# A nanobody against an NADPH-dependent FMN reductase-like protein

The target was an NADPH-dependent FMN reductase-like domain-containing protein from Eubacteriales.

Target sequence: MSHKILIINGSPRRNGNTSIAVHWVQEGANSKGATVDILNLTSMKNVGNGCIGCRRCQNSDEYRCFINDDISQAVYAMTDYDVIVFAMPLYFGTVPAQMKSFMDRMYSHIKINNGHMANPKFENKAFVIIATTGAENSNGLPLLEEYMKDFALEFKTRLYSFVIPSCNADRNVLLEKIDVREQAEYFGEKLANI

Starting nanobody, numbered sequentially along the chain: EVQLVESGGGLVQAGGSLRLFCAASGFTFSDYNMAWLRQAPGKRREWVALIETGGEIDYADSVKDRFTISRDNAKNTVSLQMNSLKPEDTAIYFCARLRNYTITLWGQGTQVTVSS

All structures, and all judgments of whether binding rose, fell or held steady, came from computation rather than measurement.

## CDR3 and CDR2 side chains

The mutant Y101N was a poorer predicted binder than the starting design. It replaced an aromatic ring in CDR3 with a small amide, but neither design could be placed reliably on the target, so contacts offered no explanation.

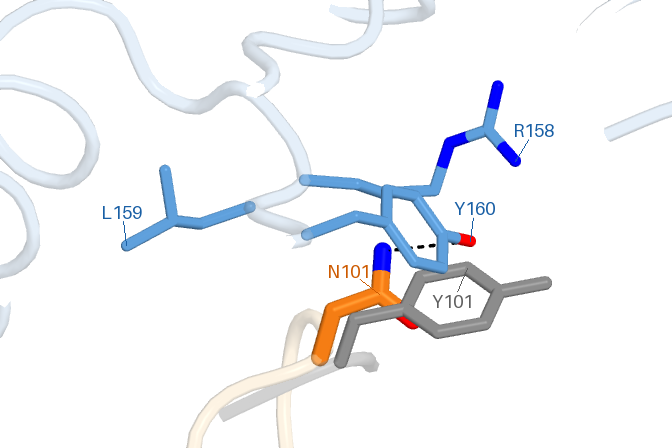
Y101N near target R158, L159 and Y160, with the old binder laid onto the new pose (old side chain gray, new orange, target residues blue). In every panel, a dashed line is a polar contact in that particular model; a bond that most other predictions lack is treated as absent in the text.

With N100T+T102I+T104Q, all in CDR3, predicted affinity decreased relative to the start. The binding mode remained uncertain, and no individual swap could be blamed.

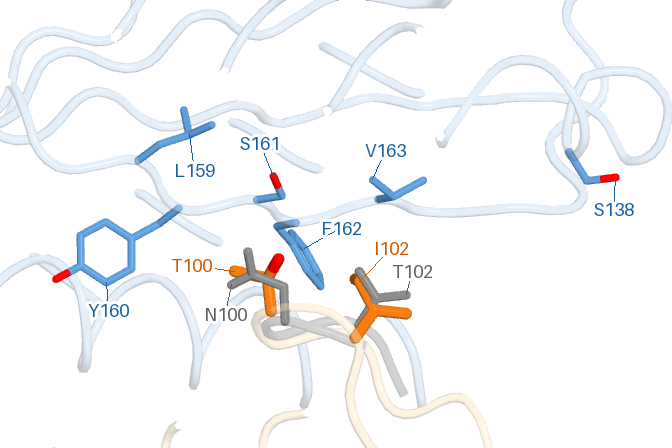
T102I and N100T with target S138 and L159 through V163.

The calculation also disfavored D58E+R99K+N100T. These swaps preserved charge in CDR2 and CDR3 and again gave no dependable pose, so the starting design remained the running best.

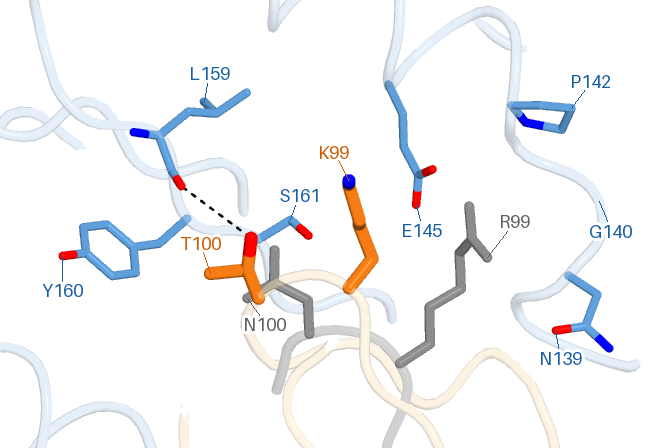
N100T and R99K with target N139, G140, E145, Y160 and S161.

E56R+D58S+Y101M was a better predicted binder and became the running best. Now there was an interface to read. In CDR3, M101 lay against target Y160, F187 and K190 and formed a main-chain hydrogen bond with S161, on a target strand. In CDR2, S58 hydrogen-bonded to target K190, while R56 rested against target R158 despite their like charges. A flexible, hydrophobic methionine plausibly suited those aromatic rings, but the three swaps came together and none could take the credit alone.

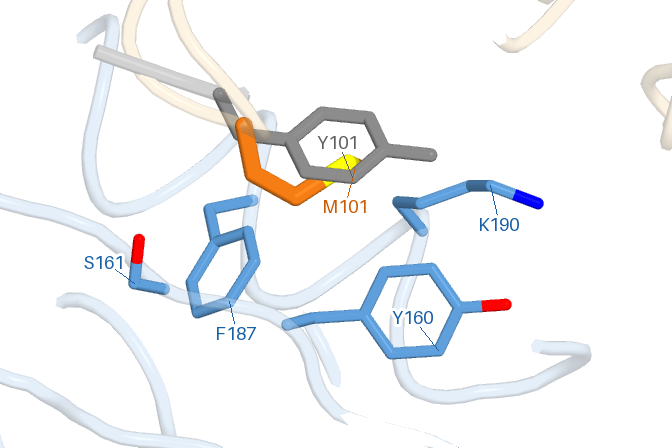
Y101M with target Y160, S161, F187 and K190.

## Along the target's Y160–V163 strand

N100G was expected to be a much weaker binder than the running best. The binder's N100 had sat against target Y160 and S161 and hydrogen-bonded to the S161 backbone. Glycine removed that side chain and probably loosened the loop, and the pose became uncertain.

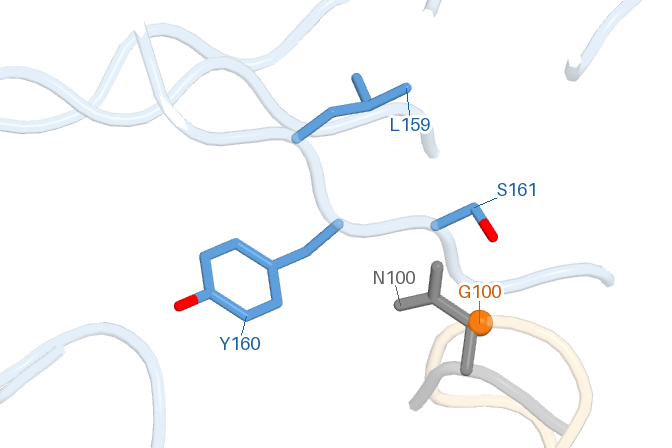
N100G with target L159, Y160 and S161.

Predicted affinity fell sharply with L50S+R99T+I103L, which had no reliable pose. Previously, L50 in CDR2 had leaned on target K190, R99 had formed a salt bridge with target E145, and the I103 backbone had hydrogen-bonded to target Q183. The cause could not be assigned to any one swap.

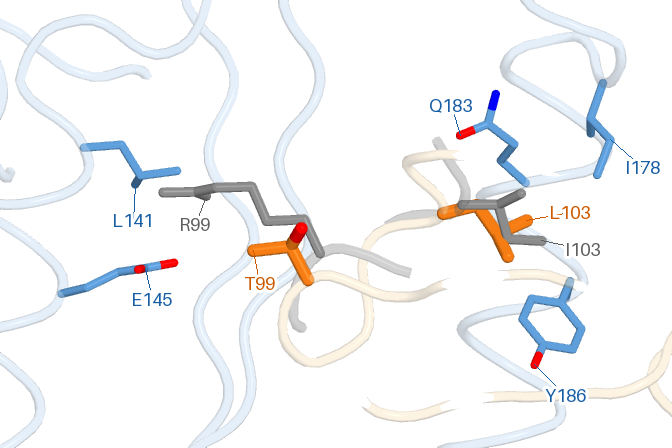
I103L and R99T with target L141, E145, I178, Q183 and Y186.

N100V was predicted to be severely damaging. Valine restored some of the bulk that glycine lacked, yet it too left the pose unresolved. Neither residue has a side chain able to bond to the target's S161 backbone, which suggested that the asparagine's amide mattered.

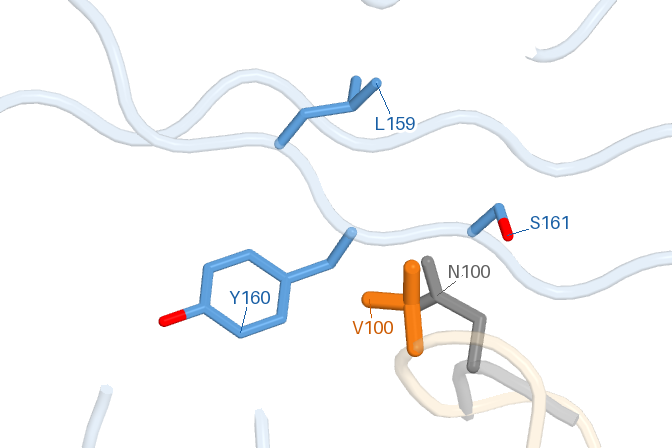
N100V with target L159, Y160 and S161.

Y59G+N100W+T102I was a far poorer predicted binder, with no trustworthy placement. In the running best, Y59 in CDR2 only grazed target N193, whereas N100 and T102 bonded to the target backbone at S161 and V163. Replacing both polar side chains with larger hydrophobic ones was a plausible, though unproven, cause.

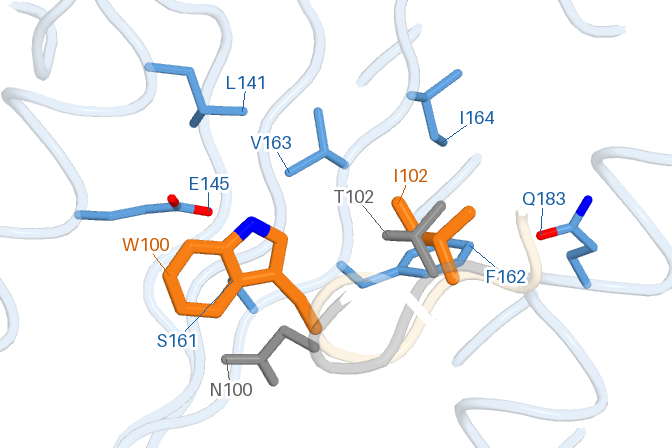
T102I and N100W, laid onto the earlier design's pose, with target S161 through I164 and Q183.

T102F was predicted to be tolerated, about level with the running best, and was not carried forward. The threonine's hydrogen bond to target V163 gave way to ring packing against F162, V163, I164, P165 and Q183. Elsewhere, binder R56 gained a bond to target Y160 and I103 settled against target Q183, but binder E52 lost its bond to Y160, and W47 and L50 lost their packing on target K190. Gains and losses apparently cancelled.

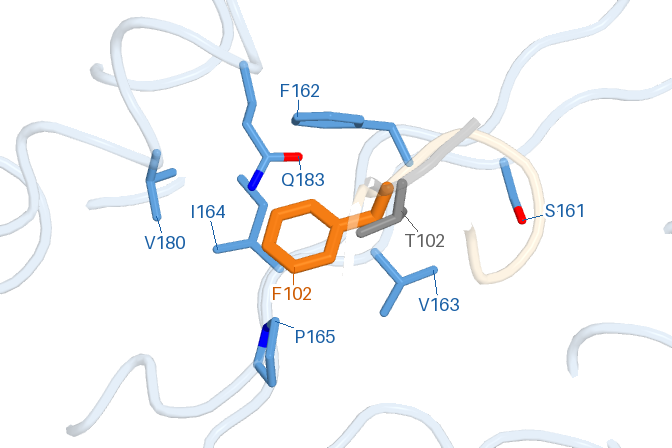
T102F with target S161 through P165, V180 and Q183.

The calculation strongly disfavored E52D. This CDR2 glutamate had both touched and hydrogen-bonded to target Y160, and with aspartate the pose could no longer be trusted. Since the charge was unchanged, the shorter reach was the likely problem.

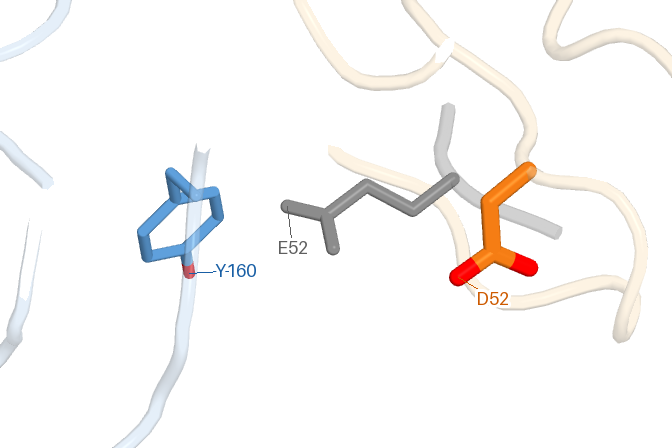
E52D with target Y160.

With T102N, predicted affinity increased greatly, and this mutant became the running best. Asparagine kept the hydrogen bond to the target's V163 backbone and added packing against F162 and V163, although binder W106 lost contact with target Y186. Threonine had offered the bond and phenylalanine the packing; asparagine perhaps did better by supplying both.

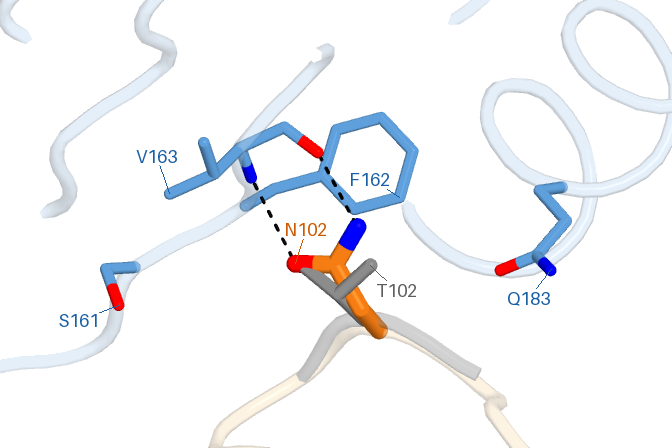
T102N with target S161, F162, V163 and Q183.

## CDR2 and the target's C-terminus

Y59D was predicted to be advantageous and joined the running best. Where the tyrosine had merely brushed target N193, the backbone of D59 now hydrogen-bonded to it, and the backbone of neighboring S58 gained a bond to target K190. Both new bonds used the binder's main chain, so the benefit may have come from how this segment settled rather than from the carboxylate itself.

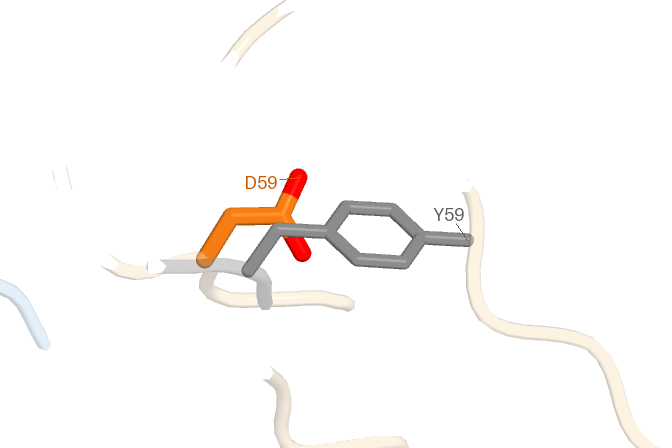
Y59D, with no target residue close enough to be drawn.

S58R was expected to be a weaker binder than the running best. Serine had held target K190 through both side chain and backbone. Arginine gave up those bonds, instead bonding to the backbone of target N193 and lying against I194. A long, positive side chain was probably a poor partner for the lysine.

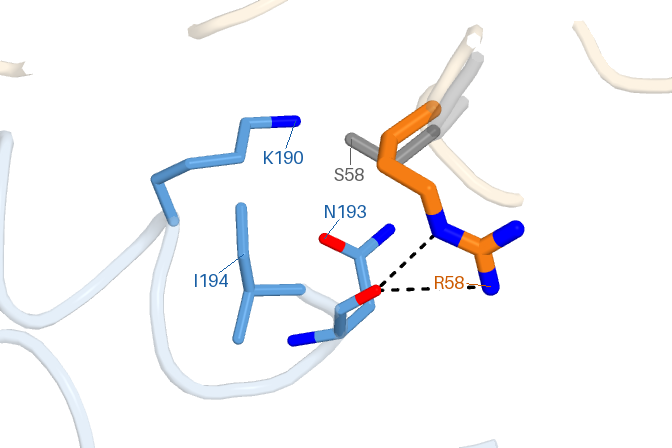
S58R with target K190, N193 and I194.

## CDR3 positions 99 to 103

R99Y left predicted affinity essentially unchanged and was not kept. Arginine had rested on target N139 and formed a salt bridge with E145, whereas tyrosine only skimmed E145. Binder N100 gained a hydrogen bond to target S161, which may have compensated. The salt bridge therefore seemed replaceable.

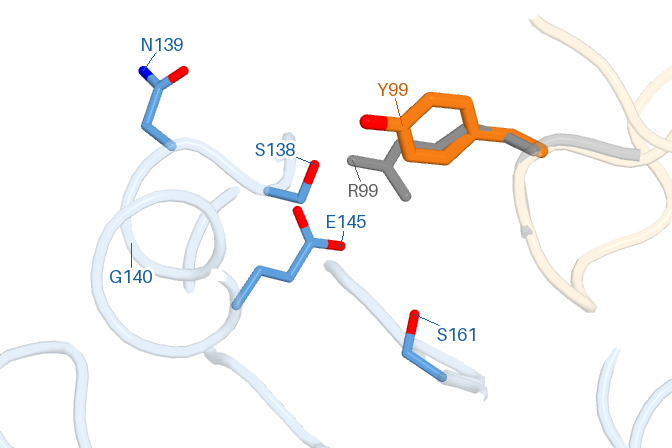
R99Y with target S138, N139, G140, E145 and S161.

The reversion N102T was a much poorer predicted binder. Threonine still bonded to the backbone of target V163 but lost the packing against F162, supporting the idea that this position did best with both.

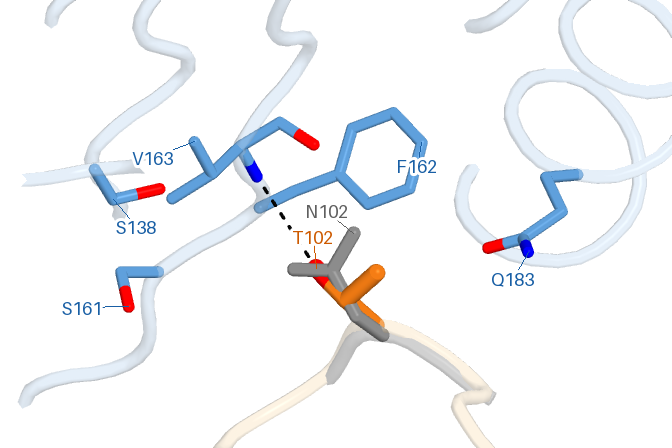
N102T with target S138, S161, F162, V163 and Q183.

N100S+N102R+I103S was predicted to be highly damaging, and no convincing pose remained. It replaced both asparagines that had bonded to the target strand, along with the isoleucine whose backbone had met target Q183. The outcome fitted the single swaps at 100 and 102, though the contributions could not be separated.

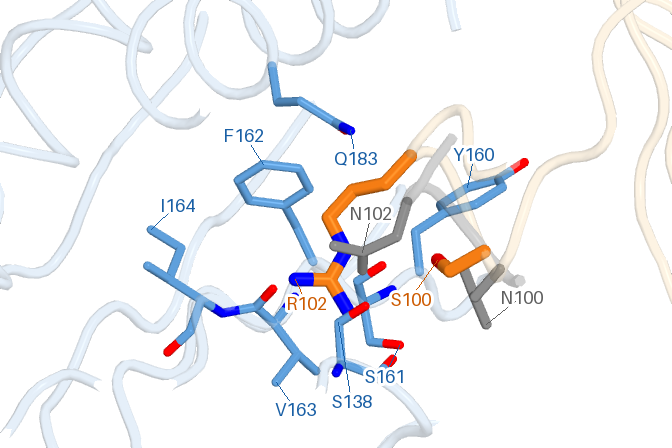
N102R and N100S, laid onto the earlier design's pose, with target S138, Y160 through I164 and Q183.

## The whole interface

The best design overall carried E56R+D58S+Y59D+Y101M+T102N. It was a far better predicted binder than the start and had a confidently modelled interface.

Final nanobody: EVQLVESGGGLVQAGGSLRLFCAASGFTFSDYNMAWLRQAPGKRREWVALIETGGRISDADSVKDRFTISRDNAKNTVSLQMNSLKPEDTAIYFCARLRNMNITLWGQGTQVTVSS

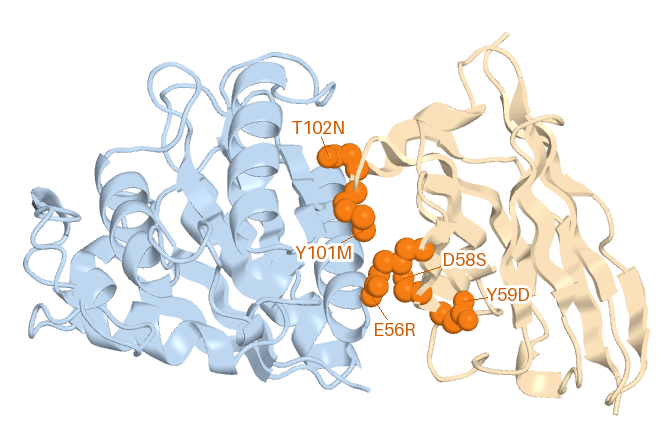
The final complex, with the target pale blue, the binder pale orange and side chains that differ from the start as orange spheres.

The predictions favored a CDR3 that followed the target's Y160–V163 strand. That meant asparagine at binder position 100 to bond to the S161 backbone, and asparagine at 102 to bond to the V163 backbone while touching F162. Between them, M101 lay against target Y160, F187, K190 and I194, though its contribution was never isolated. Position 99 accepted arginine or tyrosine.

In CDR2, the calculation preferred glutamate's reach at 52 for target Y160, a small polar serine at 58 for target K190, and aspartate over tyrosine at 59. The binder's framework completed the interface without being varied: R44 formed salt bridges with target E185 and E189, E46 paired with target K32, and R45 and W47 lay against target Y186.

The swaps to avoid, according to the predictions, were glycine or valine at 100, threonine in place of asparagine at 102, a shorter acid at 52, and arginine at 58.